Computed Interface Changes in a 69-Residue Minibinder Against a Phage Fe2OG Dioxygenase Domain Protein

The target is a Fe2OG dioxygenase domain-containing protein from Synechococcus phage ACG-2014b; the sequence shown may be one domain of it. Enzymes of this family typically use iron and 2-oxoglutarate to oxidize their substrates.

Target sequence: MKKILFVENFLSQEECEFCINFFDSKMGDSFQYGDNNTTPLDLLPYEKDFSIFNERTINLCKSLYPSEYTISNNELVKWYPGISSMKLHLDFSTDIWSAIVYLNDGYYGGKTFFENTMEITPKKGSIVLFSGSKIPHGVTPLINGNRYTLAYWISENV

The site combines an edge strand (target Ile4 to Val7), the loops on either side of it (around target Lys2, Lys3, Glu8 and Asn9), and a helix with the turn after it (target Asn59 to Pro66). It therefore offers exposed backbone, greasy side chains and both signs of charge.

Starting binder sequence: VKQRITLYLEDGSVVEVLVFDDDRVDVFYYSKDGELLESQTIQIDDPDSFHTFEEVREYVDNFIENYLR

The predicted pose of the binder on its target:
């Protein structure tokens, strides 16, 4: 069953600003590229600082399917206009849930999209949750404005 | 409205859940064509208040138990 869950006001405005400020404090003006031309900050070393968000996201996963979950990875990600995008792909088969928290909005492009042509319009503080190992997805090119996201990949405990 | 939750189901139907500051919850179930099939108001602290279409009952029960409570 391929479900997509969208929750507005998942993070408060203040919580979104905390995440952006946390990214900027750790990364400063760092500019790192990969296939997506983004700058990720790995959050596994900062589990204590993100525990409230981690728990909230796990409870959201349980609302779709009750189970015991582990965060396989989580990242704060900065996206840059003119260069950042993510091609249509599937996540690792062991990651049952993928979640994207939109930490800001007002940018142009940079929309999460799915193979079924559905797009998520970013709204600050909202989250989209889906099975990224089963639903092909990507991010449209970011045209104008910076984009910050909090991303989760979540596996089921063995 | 404290939170708005939208679940897009595989068959194209949609469940919308509105959570209010007084812990009242409105649940709306829409067909793939956008037609409202059912709506219900639930009190989070009253387990007997919930009556909805069988098709979405499991989701709404899980959501209340695992996310709102």
């Amino acid at each position: 069953m391929k479900k997509i869950l969208f929750v507005e006001n998942f993070l408060s405005q203040e919580e979104c600003e905390f995440c952006i400020n946390f990214f900027d404090s750790k990364m400063g003006d760092s500019f790192q590229y990969g296939d997506n031309n983004t700058t990720p900050l790995d959050l596994l070393p900062y589990e204590k600082d993100f525990s409230i968000f981690n728990e909230r996201t796990i409870n959201l996963c349980k609302s779709l399917y009750p189970s015991e979950y582990t965060i396989s990875n989580n990242e704060l990600v900065k996206w840059y206009p003119g260069i950042s995008s993510m091609k249509l792909h599937l996540d690792f088969s062991t990651d049952i849930w993928s979640a994207i928290v939109y930490l800001n909005d007002g940018y142009y492009g940079g929309k999460t999209f799915f193979e079924n042509t559905m797009e998520i319009t970013p709204k600050k503080g909202s989250i989209v949750l889906f099975s990224g190992s089963k639903i092909p997805h990507g991010v449209t090119p970011l045209i104008n404005g910076n984009r910050y996201t909090l991303a989760y990949w979540i596996s089921e405990n063995v | 409205v404290k939170q708005r939750i939208t679940l897009y189901l595989e068959d194209g139907s949609v469940v919308e859940v509105l959570v209010f500051d007084d812990d009242r919850v409105d649940v709306f179930y829409y067909s793939k064509d956008g037609e409202l099939l059912e709506s219900q108001t639930i009190q989070i602290d009253d387990p007997d208040s919930f009556h909805t279409f069988e098709e979405v009952r499991e989701y709404v029960d899980n959501f209340i138990e695992n996310y709102l409570r």

Structures and binding outcomes here are all computed, not measured, and may be mistaken. In the starting model, binder strand 1 (Gln3 to Leu9) runs along the target's edge strand. Thr6 and Tyr8 pair through their backbones with target Phe6 and Ile4, and Arg4 forms a salt bridge with target Glu8. Binder helix 1 lies near the target helix, where Tyr59, Asn62, Phe63, Asn66 and Tyr67 make contact. Each candidate below carries two mutations and is compared with the running best.

1. The first candidate is Glu10Asp/Phe50Ser, with position 10 in the loop after strand 1 and position 50 on helix 1. It is about as likely to bind as the starting design, by the model, so the running best is unchanged. Glu10 rests on target Met1; Asp10 instead packs against target Lys2, and its side chain hydrogen-bonds to the backbone of target Lys2 and Lys3. Position 50 has no steady contact either way. The new hydrogen bonds bring no predicted gain.

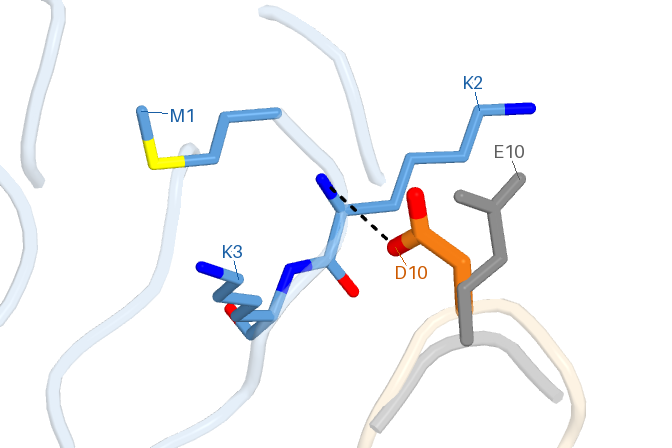
Close-up of Glu10Asp, with the old side chain in gray, the new one in orange, and target Met1, Lys2 and Lys3 in blue. Throughout, dashed lines are the polar contacts of just the one model drawn; only those that persist from model to model count as bonds in the text.

2. Gln3Pro/Asn62Asp alters strand 1 and helix 1. By the model, this candidate is far less likely to bind, and the running best stays. Gln3 packs on target Val7 and its side chain hydrogen-bonds to the backbone of target Asn9; Pro3 only grazes target Glu8 and Asn9. Asn62 touches target Ser63 and Pro66, whereas Asp62 holds nothing steadily. The whole pose shifts, and Arg4 loses its salt bridge. Proline cannot replace glutamine's polar side chain, which probably contributes, though the two mutations are not separated.

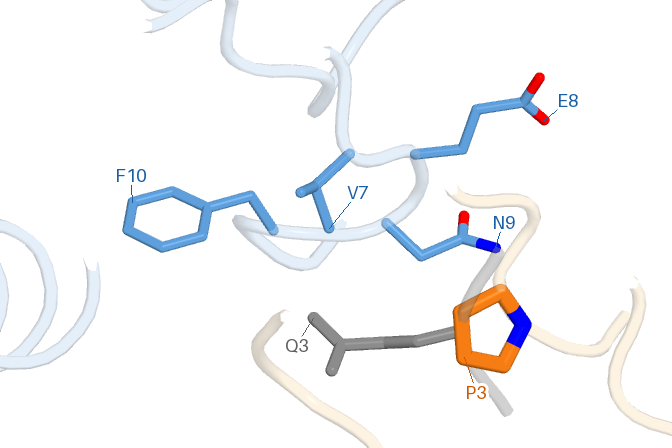
Close-up of Gln3Pro with target Val7, Glu8, Asn9 and Phe10.

3. Next come Tyr8Arg, on strand 1, and Asn62Lys, on helix 1. The model rates the pair far less likely to bind, so it is not carried forward. Tyr8 packs on target Ile4 and Met118 while its backbone pairs with target Ile4. With both mutations in place, the model no longer settles on a trustworthy arrangement, so the new contacts cannot be read. A charged arginine is probably a poor substitute for an aromatic ring against these greasy residues.

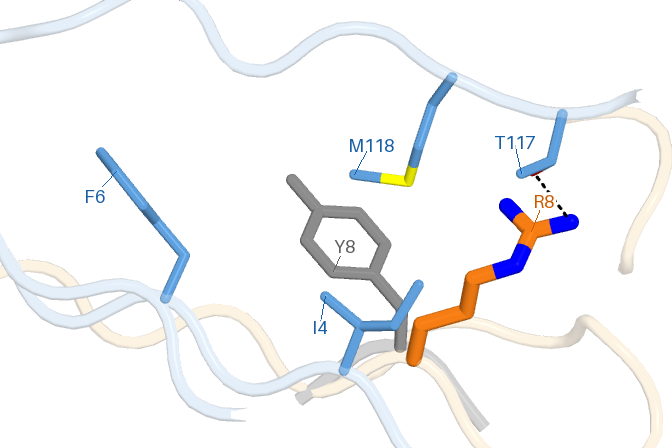
Close-up of Tyr8Arg with target Ile4, Phe6, Thr117 and Met118.

4. Tyr8Phe/Glu10Met changes the end of strand 1 and the loop after it. This candidate is less likely to bind, by the model, and the running best holds. Phe8 keeps the backbone pairing and the packing on target Ile4 and Met118, and adds target Phe6 and Ile120. Met10 moves from target Met1 to target Lys2. Elsewhere, the Lys2 backbone of the binder loses its hydrogen bond to target Asn9, while the Gln3 side chain gains one to the backbone of target Glu8. Both mutations remove polar groups, a possible cause that the contacts do not confirm.

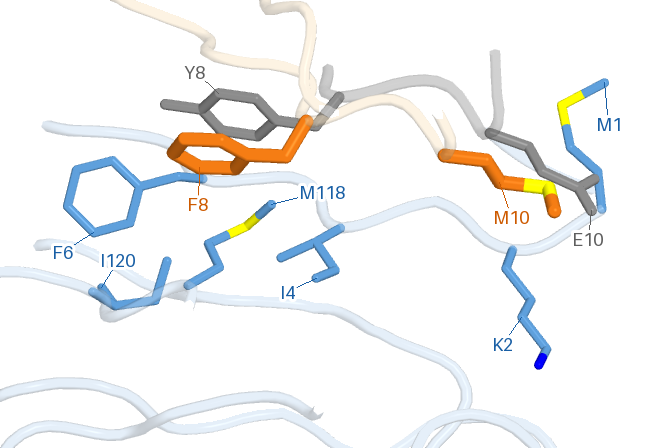
Close-up of Tyr8Phe and Glu10Met with target Met1, Lys2, Ile4, Phe6, Met118 and Ile120.

5. In Glu10Ile/Phe63Leu, the loop residue and a helix 1 residue both change. The result is far less likely to bind, by the model, and is set aside. Glu10 sits on target Met1, and Phe63 packs on target Ser63. No dependable pose emerges for the double mutant, so neither replacement's contacts are known. Isoleucine gives up a negative charge close to target Lys2 and Lys3, which may matter, but Phe63Leu could be equally responsible.

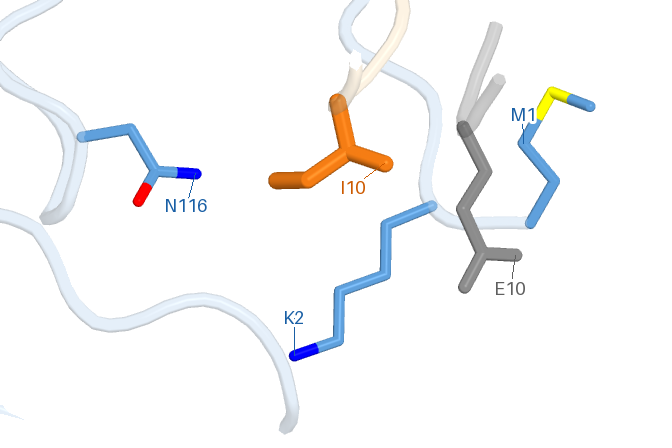
Close-up of Glu10Ile with target Met1, Lys2 and Asn116.

6. Phe50Ser/Phe53Leu changes two helix 1 residues. By the model, this candidate is more likely to bind, and it becomes the running best. Neither position has a steady target contact before or after. Elsewhere, Tyr59 gains packing on target Ser63, but Arg4 loses its salt bridge with target Glu8. These contacts do not explain the improvement, and the pair gives no way to divide the credit.

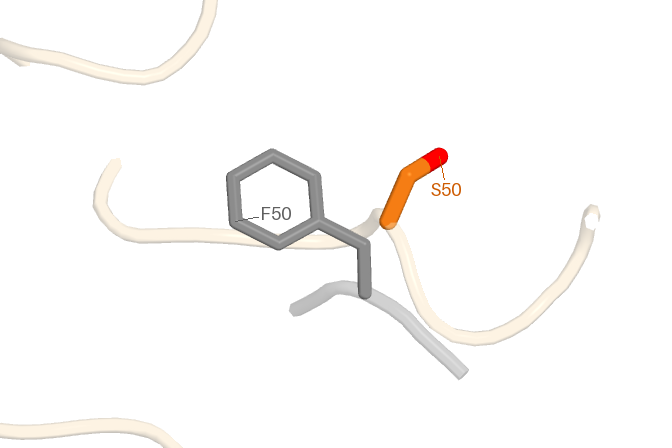
Close-up of Phe50Ser, where no target residue is close enough to be drawn.

7. Leu9Tyr, at the end of strand 1, is joined with Phe63Thr on helix 1. The model makes this candidate far less likely to bind, and the running best remains. Tyr9 still packs on target Lys3, as Leu9 does, but Thr63 loses the contact Phe63 makes with target Ser63. The pose shifts: Leu53 reaches target Leu5 and Ser63, while Leu7 leaves target Lys3 and Tyr59 leaves target Ser63. Threonine is much smaller than phenylalanine, which may account for the contact lost at position 63.

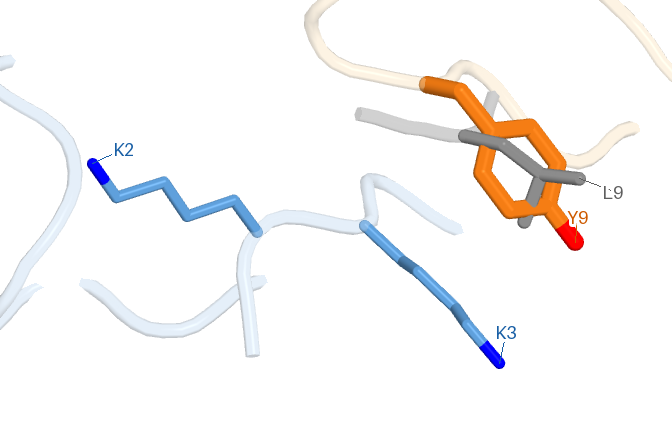
Close-up of Leu9Tyr with target Lys2 and Lys3.

8. Glu10Asp/Ile64Val pairs the loop position with one late in helix 1. It is less likely to bind, by the model, and is not kept. In the running best, the Glu10 side chain hydrogen-bonds to the backbone of target Lys2; Asp10 keeps that bond and adds a backbone-to-backbone one. Position 64 has no steady contact in either version. The pose shifts, bringing Leu53 onto target Leu5 and Glu54 onto target Ser63, but costing Ile5 its contact with target Leu5 and Tyr59 its contact with target Ser63. The local contacts do not explain the decline.

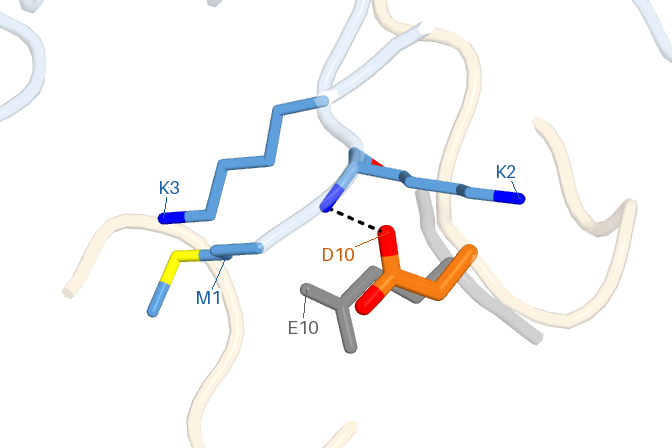
Close-up of Glu10Asp with target Met1, Lys2 and Lys3.

9. Ser49Pro/Ile64Val places both mutations on helix 1. This candidate is more likely to bind, by the model, and becomes the running best. Ser49 makes no steady contact, whereas Pro49 packs on target Val7; position 64 stays out of contact. In the shifted pose, Arg4 regains its salt bridge with target Glu8, and the Ser50 side chain hydrogen-bonds to the backbone of target Asn59. The Gln3 side chain now bonds to the backbone of target Glu8 instead of Asn9. Two nonpolar side chains meeting, Pro49 and target Val7, may help, though Ile64Val came along too.

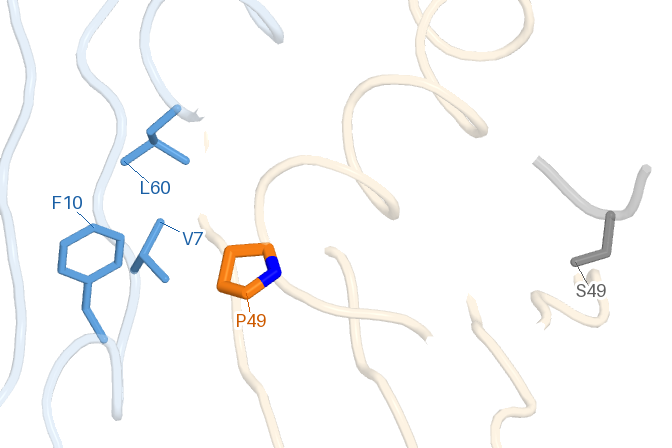
Close-up of Ser49Pro, with the old binder laid onto the new pose, and target Val7, Phe10 and Leu60.

10. The candidate Gln3Gly/Leu9Tyr alters both ends of strand 1. The model finds it far less likely to bind, leaving the running best in place. Gln3 has a side-chain hydrogen bond to the backbone of target Glu8; Gly3 merely brushes target Asn9. Tyr9 keeps target Lys3 and also reaches target Met1. On the helix, Pro49 loses target Val7 and Ser50 loses target Asn59. Glycine has no side chain with which to make the lost bond, a likely part of the cost.

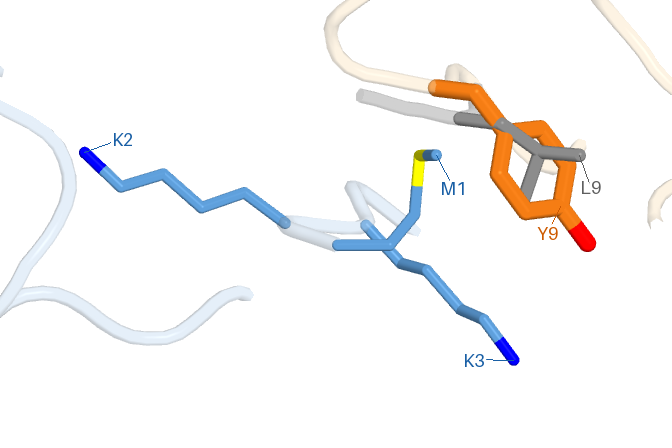
Close-up of Leu9Tyr with target Met1, Lys2 and Lys3.

11. Leu7Val, in strand 1, accompanies Glu54Ala, on helix 1. Binding is far less likely, by the model, and the mutations are dropped. Leu7 packs on target Lys3 and Leu5, but Val7 of the binder keeps only target Lys3. Glu54 packs on target Ser63, which Ala54 scarcely reaches. Gln3 and Ile5 gain contacts with target Val7 and Leu5, respectively, while Pro49 and Ser50 lose theirs. Both replacements are smaller, which probably weakens the packing, but their effects cannot be separated.

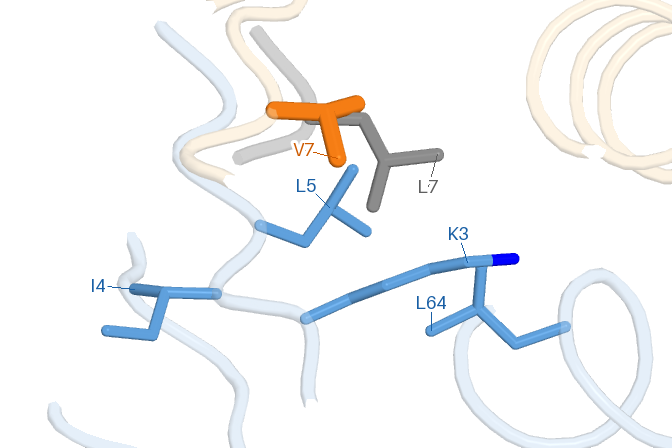
Close-up of Leu7Val with target Lys3, Ile4, Leu5 and Leu64.

12. Glu10Asp/Glu38Asp shortens two acidic side chains, one in the loop and one on strand 4. By the model, the candidate is far less likely to bind, and the running best stands. Asp10 keeps its packing on target Lys2 and gains a backbone-to-backbone hydrogen bond with it. Position 38 has no steady contact before or after. Nothing in these contacts accounts for so large a drop.

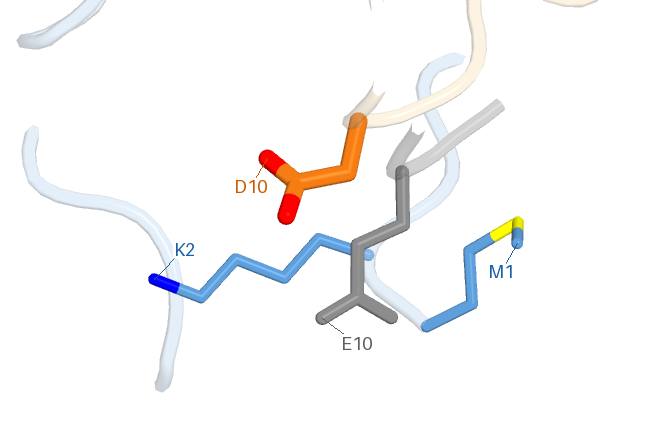
Close-up of Glu10Asp with target Met1 and Lys2.

13. With Ile5Leu on strand 1 and Leu53Phe on helix 1, two nonpolar residues are exchanged for others. The model calls this candidate less likely to bind, so the running best is retained. Leu5 of the binder packs on target Val7 just as Ile5 does. Phe53 keeps target Ser63 but trades target Leu5 for target Leu64. The larger phenylalanine may fit this spot less well, although Ile5Leu could also contribute.

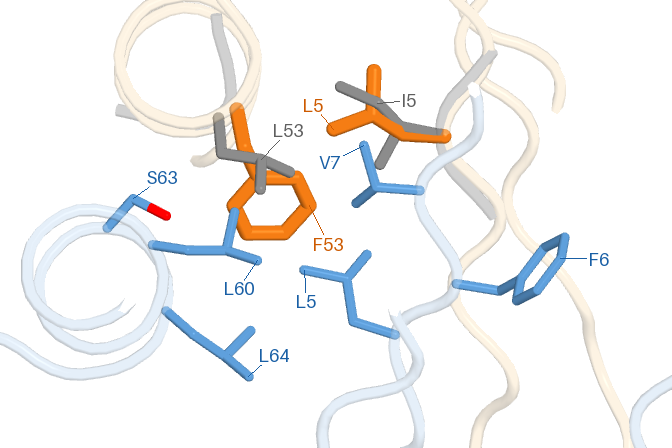
Close-up of Leu53Phe and Ile5Leu with target Leu5, Phe6, Val7, Leu60, Ser63 and Leu64.

14. Thr52Val/Arg57Lys makes two substitutions on helix 1. This candidate is about as likely to bind as the running best, by the model, and does not replace it. Position 52 has no steady contact in either version. The Arg57 side chain hydrogen-bonds to the backbone of target Ser63 and packs on target Pro66; Lys57 does neither steadily. Those contacts may therefore add little, unless Thr52Val offsets their loss.

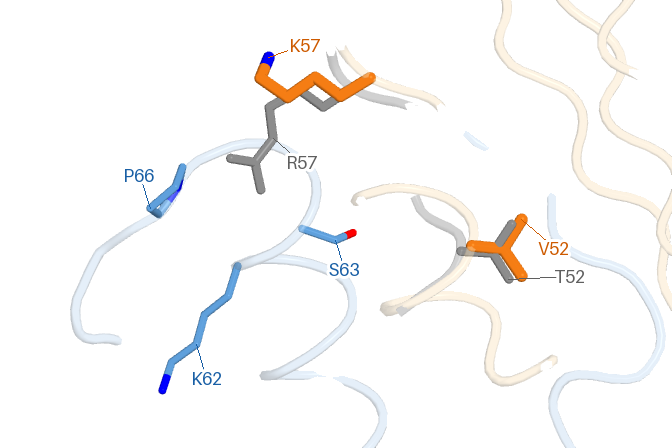
Close-up of Arg57Lys and Thr52Val with target Lys62, Ser63 and Pro66.

15. Gln3Glu/Leu9Tyr again touches both ends of strand 1. It is far less likely to bind, by the model, and goes no further. Gln3 bonds through its side chain to the backbone of target Glu8, and Leu9 packs on target Lys3. The double mutant has no reliable pose, so its contacts cannot be compared. Glutamate would bring a negative charge near that of target Glu8, and repulsion is a plausible contributor.

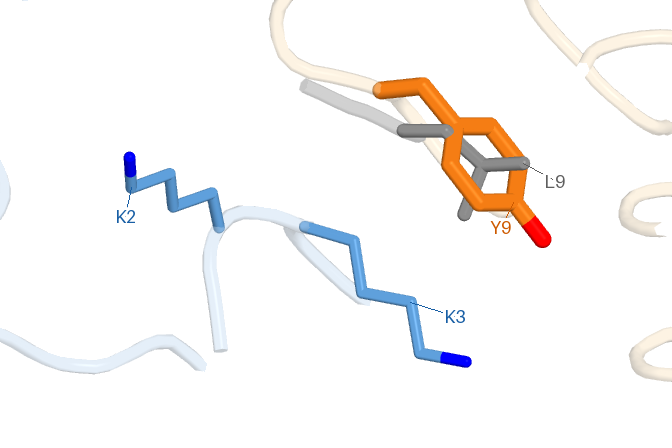
Close-up of Leu9Tyr with target Lys2 and Lys3.

16. Ile5Leu/Arg57His spans strand 1 and helix 1. The model puts this candidate far less likely to bind, and the running best persists. Leu5 of the binder packs on target Val7 and also reaches target Leu5. His57 packs on target Ser63 but loses Arg57's hydrogen bond and its contact with target Pro66. Meanwhile, Pro49 leaves target Val7, and Ser50 loses its hydrogen bonds to the backbone of target Asn59 and Leu60. That wider loss on the helix may underlie the drop, but neither mutation can be singled out.

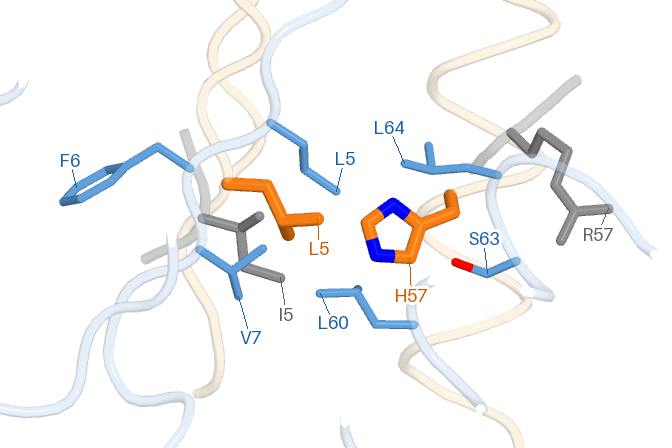
Close-up of Arg57His and Ile5Leu, with the old binder laid onto the new pose, and target Leu5, Phe6, Val7, Leu60, Ser63 and Leu64.

17. Tyr8Ile/Pro49Tyr changes a strand 1 residue and a helix 1 residue. By the model, it is far less likely to bind, and the running best does not change. Tyr8 packs on target Ile4 and Met118, and Pro49 packs on target Val7. No pose of the double mutant can be trusted, so what replaces those contacts is unknown. Isoleucine lacks the aromatic ring of Tyr8, which may be part of the problem.

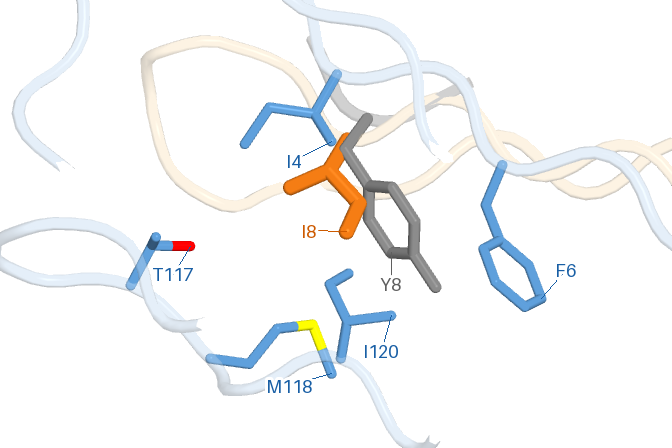
Close-up of Tyr8Ile with target Ile4, Phe6, Thr117, Met118 and Ile120.

The overall best is the ninth candidate, which carries Ser49Pro, Phe50Ser, Phe53Leu and Ile64Val. By the model, it is far more likely to bind than the starting design.

Final binder sequence: VKQRITLYLEDGSVVEVLVFDDDRVDVFYYSKDGELLESQTIQIDDPDPSHTLEEVREYVDNFVENYLR

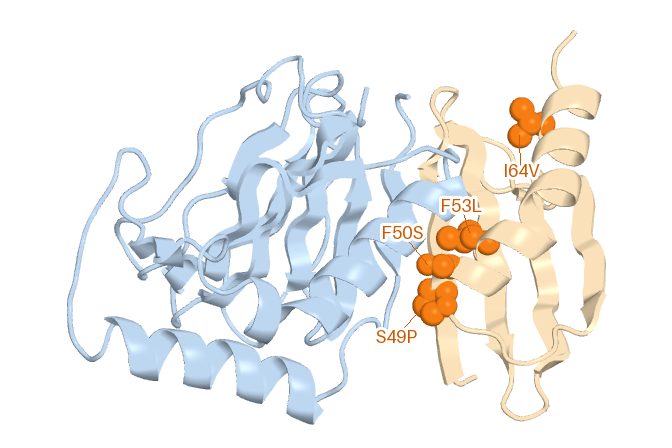
The whole final complex, with the target in pale blue, the binder in pale orange, and the side chains that differ from the start as orange spheres.

What the predictions favor is a binder strand paired with target Ile4 to Glu8, supported by a helix that packs closely beside it. At position 3, they favor glutamine, whose uncharged polar side chain can bond to the target backbone; proline, glycine and glutamate all appear in large losses, each with a companion mutation. Arg4 suits target Glu8 by charge, but was never varied. Position 8 seems to want tyrosine: phenylalanine accompanies a plain loss, arginine and isoleucine large ones.

Positions 5, 7 and 9 call for nonpolar side chains of the right size. Isoleucine at 5 and leucine at 7 and 9 remain the safest choices, since every tested alternative came with a decline, though never alone. At position 10, glutamate near the target lysines is favored over methionine or isoleucine. Aspartate there ranges from no change to a large loss, even where it gains hydrogen bonds, so a longer contact list is no guarantee.

On the helix, the final model uses a small nonpolar proline at 49 against target Val7, a small polar serine at 50 near target Asn59 and Leu60, and leucine at 53 against target Leu5 and Ser63. These mutations arrived in pairs, so their separate worth is uncertain. Glu54 is best kept, with the caution that its only replacement was tested alongside Leu7Val. Position 57 appears more tolerant, as lysine came with no predicted change, but histidine came with a large loss. The main things to avoid are charge or lost aromaticity at position 8, loss of the polar side chain at position 3, and mutations that pull the helix away from target Val7 and Asn59.